The target was an MBL fold metallo-hydrolase from Bacillota.

Target sequence: MKVTYIYHSCFTVEEKDVVLIFDYFKGDLPKFDSEKKIYVFSSHKHADHFSRIIFDLVKGYKNISFLLSNDIKMNEKYMERVQIPEEARDKIQNLRKNETYQITEDLKVETLTSTDQGVAFVVTLFGKTIYFAGDLNWWTWKGETEEEYQDMTKRFLTEIEKLKGRHLDLAFLPLDGRQEERFYLGFDHVMREAEVINAFPMHYWEKPDVIQRLKEMEVSKDYRDRIFDVMEPGQVFEC

Starting minibinder sequence: RPPPTFEEVMDAFRYIAGVPGKKTDAVLQEFLDYVKENKVVIKDDAEFNELIEMIMHSFGLDEDYPLLQEIIKVIRQ

In silico complex, binder last:
Amino acid sequence: MKVTYIYHSCFTVEEKDVVLIFDYFKGDLPKFDSEKKIYVFSSHKHADHFSRIIFDLVKGYKNISFLLSNDIKMNEKYMERVQIPEEARDKIQNLRKNETYQITEDLKVETLTSTDQGVAFVVTLFGKTIYFAGDLNWWTWKGETEEEYQDMTKRFLTEIEKLKGRHLDLAFLPLDGRQEERFYLGFDHVMREAEVINAFPMHYWEKPDVIQRLKEMEVSKDYRDRIFDVMEPGQVFEC
Amino acid sequence: RPPPTFEEVMDAFRYIAGVPGKKTDAVLQEFLDYVKENKVVIKDDAEFNELIEMIMHSFGLDEDYPLLQEIIKVIRQ
């Protein structure tokens, strides 16, 4: 699988004749062969994960589908106001939380409930498993109430239990330095609960030093060599 | 110092809003403060509509949401 880092939480994954694009809202995409089957995933409606610009891709790619979290409302008022291309409208499928969708014989999508908004994706493509967390993470913050902390923790741990012992060939996981001392909790928990072969940190807001910070912590000792140094837009990883 | 570009204004909103769990009014107030401090003016209708739709879609807001209207007053003056 060929993984390309675009920006923030946006990655592309290419395997055989299929391209997966996750959470594209800005940045330069690779130029894919026009014969590729392209699947554009958006985990939730927040502006650092979703933009109407994804629909402009129909101008360059005829075999393209949009697999959007159900929280991304595509009502007629919105679509007319932002002038969504007409040919894109029939290529949108909204995905509900905690569901399984057999998109093609070789492409299956399972959804988990995010702790922030929308969904996480577990994608099975040609027998390989790809976890895209979106904003499903242990979002705990200094200064939050005990009730907020306990609610977040319960929701996160309960949802990640569904990944326990699962083989994940690729995992795209938030690692956000704005959580300060708690930045690693969600990432670390997924790495322990699932069998993650290749881990790609994301959501670090142009401050990738959090990656080395995690690798230097004792907690990451047994998995740090499986973490990719996602540093600059346009980096390519062969997995 | 030059005023921010349209893309810089869009990115400012994304950064302010991209804190999981942050409340809608806290986000909108911080963005309102940003556009005031930086004297943001958006005269191009396509750019204006793009920004406002992004904000509304992100939080499920209508055009008449009070803090959104305050932001509009600043950027369209």
């Amino acid at each position: 699988m060929k993984v390309t880092y675009i920006y923030h939480s946006c990655f592309t994954v290419e395997e055989k004749d299929v391209v997966l694009i996750f959470d594209y809202f800005k940045g330069d995409l690779p130029k894919f062969d026009s014969e590729k089957k392209i699947y554009v995933f958006s985990s939730h409606k927040h502006a650092d994960h979703f933009s109407r610009i994804i629909f402009d891709l129909v101008k360059g790619y005829k075999n393209i589908s949009f697999l959007l979290s159900n929280d991304i409302k595509m009502n007629e008022k919105y679509m007319e106001r932002v002038q969504i291309p007409e040919e894109a409208r029939d290529k949108i499928q909204n995905l509900r939380k905690n569901e399984t969708y057999q998109i093609t014989e070789d492409l299956k999508v399972e959804t988990l409930t995010s702790t922030d908004q929308g969904v996480a994706f577990v994608v099975t493509l040609f027998g390989k498993t790809i976890y895209f967390a979106g904003d499903l993470n242990w979002w705990t913050w200094k200064g939050e109430t005990e009730e907020e902390y306990q609610d977040m923790t319960k929701r996160f741990l309960t949802e990640i239990e569904k990944l326990k012992g699962r083989h994940l060939d690729l995992a795209f996981l938030p690692l956000d330095g704005r959580q300060e001392e708690r930045f690693y909790l969600g990432f670390d928990h997924v790495m322990r609960e699932a069998e993650v072969i290749n881990a790609f940190p994301m959501h670090y807001w142009e401050k990738p030093d959090v990656i080395q910070r995690l690798k230097e912590m004792e907690v990451s000792k047994d998995y740090r060599d499986r973490i990719f140094d996602v540093m600059e837009p346009g980096q390519v990883f062969e997995c | 110092r030059p005023p921010p570009t349209f893309e810089e204004v869009m990115d400012a909103f994304r950064y302010i809003a991209g804190v999981p769990g942050k409340k809608t009014d806290a986000v909108l107030q911080e963005f309102l403060d940003y556009v005031k401090e930086n004297k943001v003016v958006i005269k191009d209708d396509a750019e204006f509509n793009e920004l406002i739709e992004m904000i509304m879609h992100s939080f499920g807001l209508d055009e008449d949401y009070p803090l959104l209207q305050e932001i509009i007053k600043v950027i369209r003056q």

All structures and binding effects here are model predictions, and experiments might show otherwise.

The first mutant combined G18S, H57F and G60D and was computed to be strongly favorable relative to the starting design. In binder helix 1, G18 had offered only a backbone hydrogen bond to target R178, whereas serine hydrogen-bonded to both R178 and W205. In helix 3, F57 gave up histidine's bond to the target's K73 backbone but kept F50 and Y78 and added K45 and M74, a largely nonpolar setting suited to a phenyl ring. In the following loop, D60 formed a salt bridge with target K45. No mutation could be credited individually, and all three were carried forward.

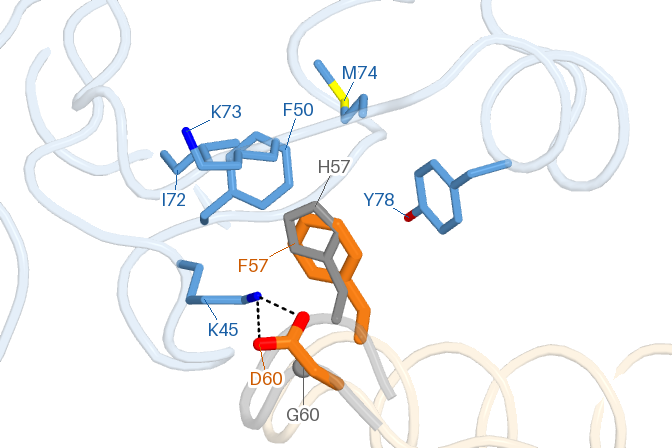
H57F and G60D near target K45, F50, M74 and Y78, with old side chains in gray, new ones in orange and target residues in blue. The close-ups each come from a single predicted structure, whose polar contacts are dashed; the discussion ignores those that don't recur across predictions.

D11P, E53S and F57Y together were computed to be strongly unfavorable against the best design so far. Binder positions 11 and 53 lost their salt bridges to target K26 and R81, and Y57 lacked phenylalanine's contact with target M74 and its backbone bond to K45. Proline may also have distorted helix 1.

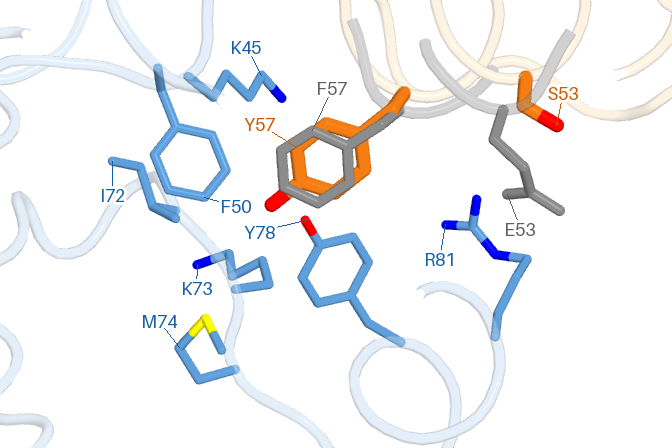
F57Y and E53S beside target K45, F50, M74, Y78 and R81.

The combination of V19D, P20F and F57W was computed to be unfavorable. In the loop after binder helix 1, aspartate gave up valine's nonpolar contact with target W141, although F20 kept proline's partners and added target M152. W57 reached target I72 but left M74. The extra aromatic bulk apparently did not offset the losses.

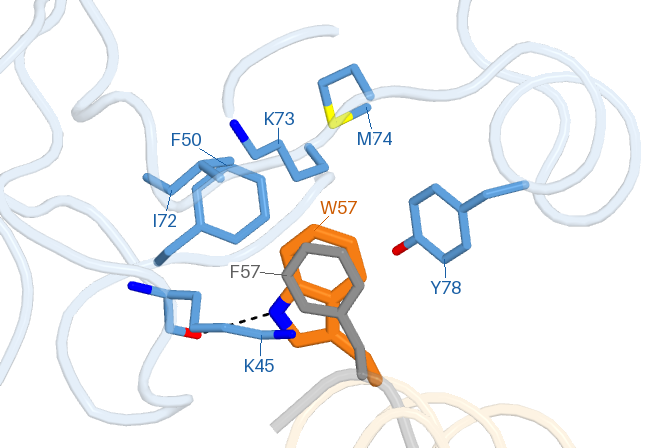
F57W among target K45, F50, I72, M74 and Y78.

On its own, S18Q was computed to be highly unfavorable. Glutamine replaced serine's side-chain hydrogen bonds to target R178 and W205 with bonds to D116, D135 and H203. Meanwhile, binder Y15 and F57 lost their backbone bonds to the target. This suggested that accommodating the longer side chain shifted the binder, at a cost the new bonds could not repay.

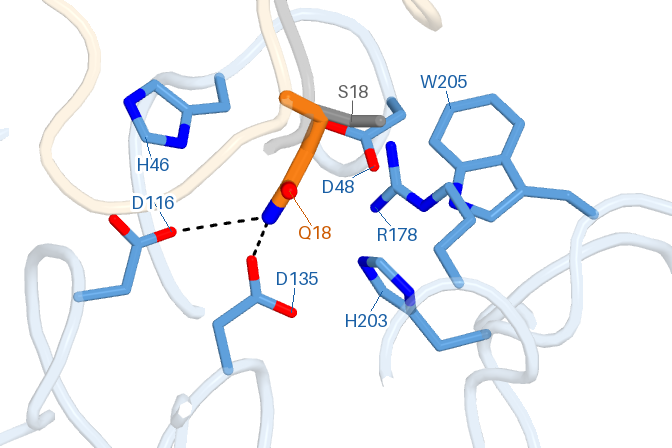
S18Q with target D116, D135, R178, H203 and W205.

A mutant carrying Y15F, S18T and E50D was computed to be strongly unfavorable. In helix 1, F15 preserved tyrosine's contacts, but T18 lacked serine's side-chain bonds to target R178 and W205, perhaps because its extra methyl group misaligned the hydroxyl. In helix 3, position 50 lost a marginal contact with target R52, while binder F57 lost its contact with target M74 and its bond to K45.

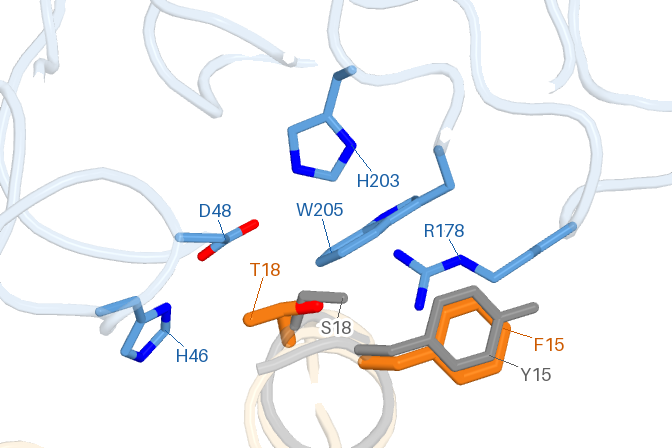
S18T and Y15F near target D48, R178 and W205.

E50D alone was computed to be about neutral and was not kept. Where glutamate had only grazed target R52, aspartate formed a salt bridge, though binder S18 lost its bond to target W205. The preceding mutant's penalty therefore probably involved its helix 1 mutations.

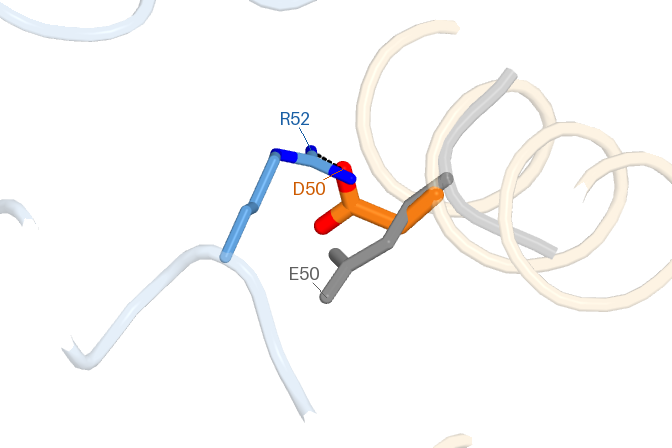
E50D beside target R52.

Together, Y15W, S18D and P20M were computed to be very unfavorable. D18 gained a salt bridge to target R178 but brought negative charge close to the target's D48, D116, D135 and D176, a likely source of repulsion that neutral serine avoided. W15 lost the backbone bond to target R178, and of proline's target partners D116, W139 and W141, M20 retained only W141.

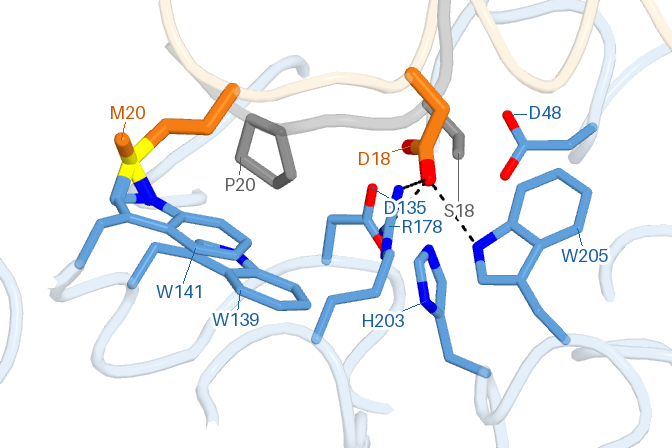
S18D and P20M with target D48, D135, W139, W141 and R178.

The single mutation S58Y, in helix 3, was computed to be unfavorable. Serine had only brushed target K45, H46 and A47, while tyrosine lay against H46 and A47 and hydrogen-bonded to H46. Binder S18 lost its bond to target W205, but that had also happened with the neutral E50D, so the contacts did not clearly explain the result.

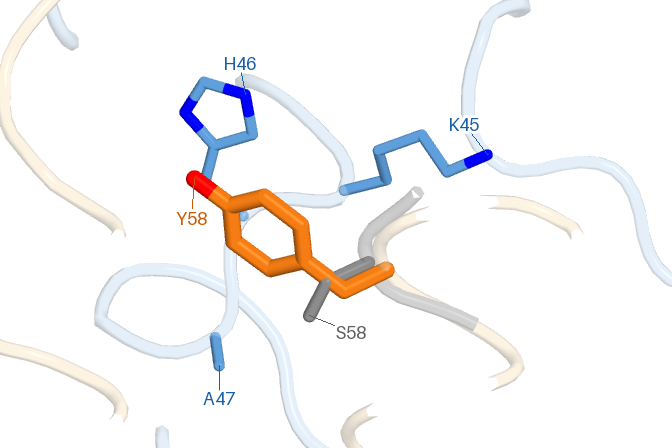
S58Y beside target K45, H46 and A47.

R14K, E53K and S58R were jointly computed to be unfavorable. In helix 1, lysine still touched target A47 but lost arginine's bond to that residue's backbone and its contact with F25. The charge reversal at binder position 53 removed the salt bridge to target R81. R58 rested on target H46, while binder F57 lost hold of target F50 and M74. Any of these changes could have contributed.

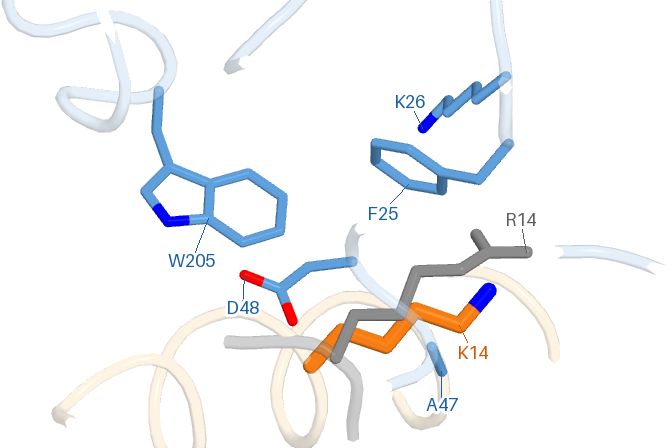
R14K near target F25, K26 and A47.

The mutant with R14Q, S18T and P20V was computed to be strongly unfavorable. The original residues had engaged target F25 and A47, R178 and W205, and the patch around W139, respectively. The mutant could not be placed reliably on the target, so no contact-level explanation was possible.

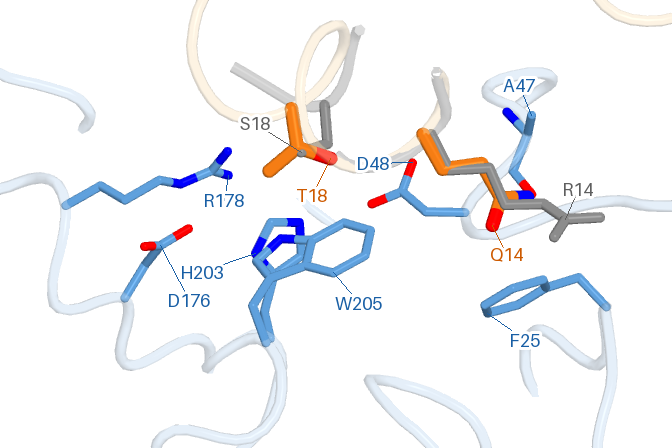
S18T and R14Q, with the mutant laid onto the earlier design's pose, near target F25, A47, R178 and W205.

By itself, S58H was computed to be favorable. In place of serine's glancing contacts, histidine settled against target H46 and hydrogen-bonded to the A47 backbone. Elsewhere, binder S18 and V19 gained contacts with target R178. The compact polar ring may have suited this site because it could both touch H46 and reach the backbone with a hydrogen bond, a pairing that neither tyrosine nor arginine achieved. S58H joined G18S, H57F and G60D in the best design so far.

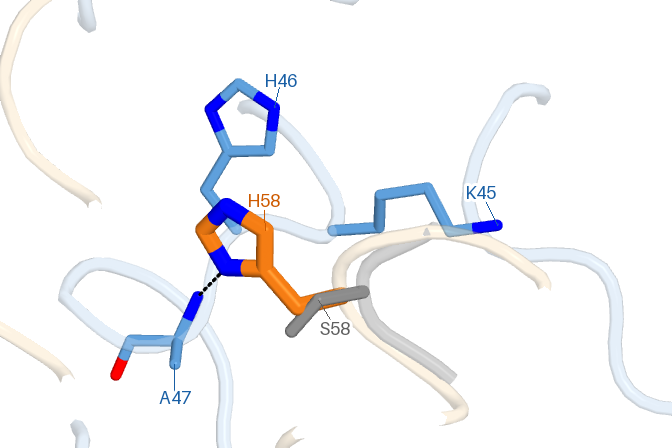
S58H beside target K45, H46 and A47.

On this background, Y15W, P20Y and D60W were computed to be highly unfavorable. W15 again lacked the backbone bond to target R178. Y20 made no lasting contact where proline had lain against target W139 and W141, and binder V19 came away too. W60 traded the salt bridge with target K45 for contacts with K45, D71 and K73, which apparently could not compensate.

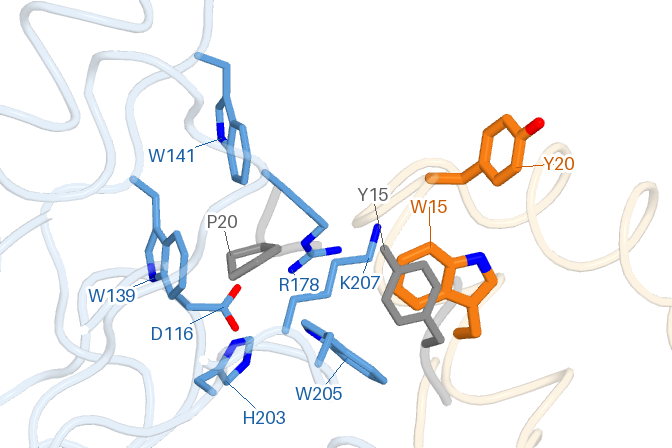
Y15W and P20Y with target D116, W139, W141, R178 and W205.

Y15H was computed to be essentially neutral and was not retained. Histidine kept the backbone bond to target R178 and the contact with W205, exchanging tyrosine's packing against R178 for a hydrogen bond to target E206. A smaller ring thus seemed acceptable here.

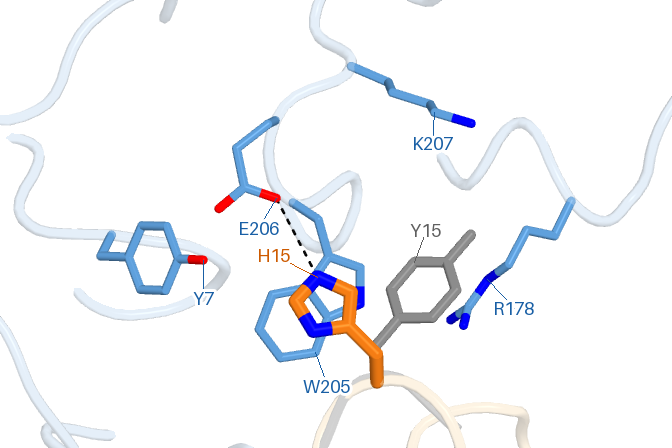
Y15H near target R178, W205 and E206.

Combining Y15N, S18E and E50D was computed to be strongly unfavorable. N15 only skimmed target R178 and W205, where tyrosine had made steady contact. E18 formed a salt bridge with target R178 but sat near the acidic D48 and D176, probably incurring repulsion. D50 paired with target R52, as it had without benefit when tried alone.

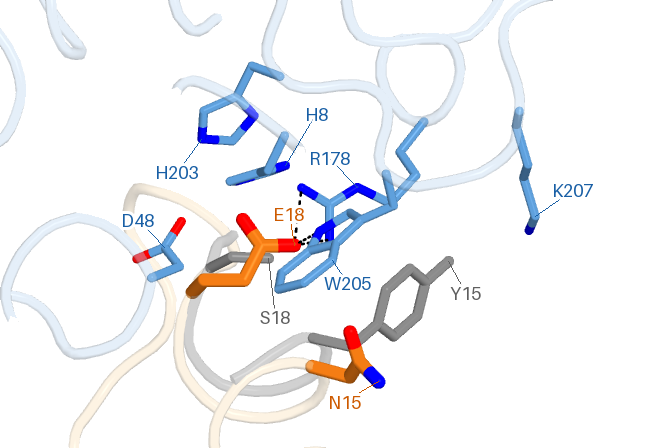
S18E and Y15N among target D48, R178, H203 and W205.

The set Y15F, S18D and E50K was computed to be very unfavorable. Despite bonding to target R178, H203 and W205, D18 again placed a charge beside the target's aspartate cluster. F15 lost the backbone bond to target R178, and K50 made no stable contact. The acidic surroundings of binder position 18 likely mattered more than the one nearby arginine, although S18D was never isolated.

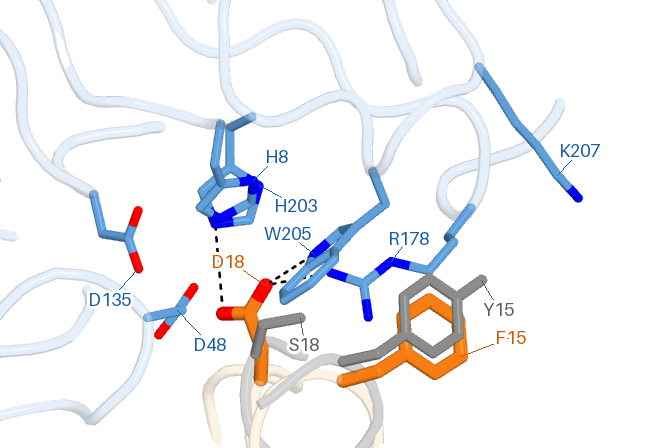
S18D and Y15F with target D48, D135, R178, H203 and W205.

The mutation F57L was computed to be unfavorable. Leucine still touched target K45 and F50 but lost I72, M74, Y78 and the backbone bond to K45. Hydrophobicity alone seemed insufficient without the reach of the phenyl ring.

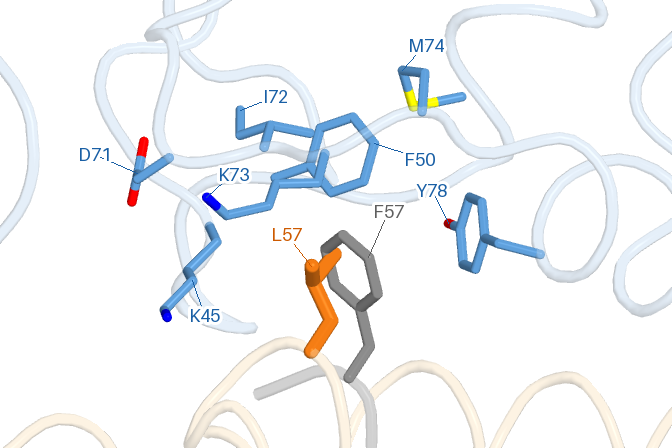
F57L among target K45, F50, I72, M74 and Y78.

The best design overall carried G18S, H57F, S58H and G60D. It had a confidently predicted interface and was computed to be strongly favorable relative to the start.

Final sequence: RPPPTFEEVMDAFRYIASVPGKKTDAVLQEFLDYVKENKVVIKDDAEFNELIEMIMFHFDLDEDYPLLQEIIKVIRQ

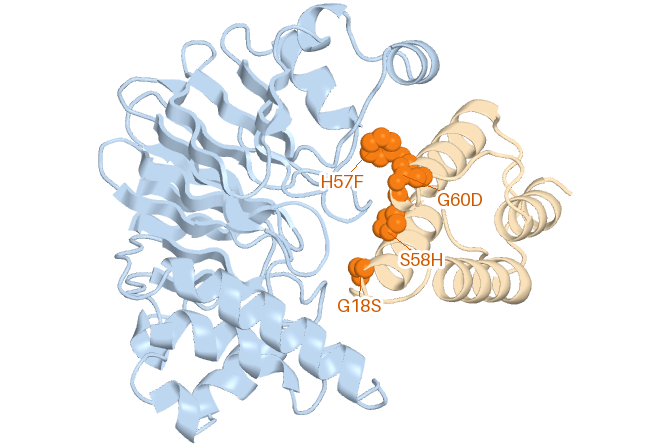
The whole final complex, with the target in pale blue, the binder in pale orange and the side chains that differ from the start as orange spheres.

The predictions favored a binder that held two regions of this target. At target R178 and W205, they favored a small, neutral serine at binder position 18, with tyrosine or histidine at 15. The binder's V19 and P20 continued this surface over target W141, with proline also covering W139. In the other region, they favored phenylalanine at binder position 57 against target F50, I72, M74 and Y78, and histidine at 58 against target H46 and A47. The best design also kept binder R14 on target F25 and A47, and acidic side chains opposite basic ones: binder E7 and D11 at target K26, E53 at R81, and D60 at K45.

The predictions disfavored larger or acidic residues at binder position 18, leucine at 57 and tyrosine at 58. Mutants that replaced P20, enlarged the ring at 57, put tryptophan at 15 or removed salt bridges also fared worse, though those mutations were only seen in combinations. Added bulk or new bonds were generally not favored when they came at the expense of existing contacts.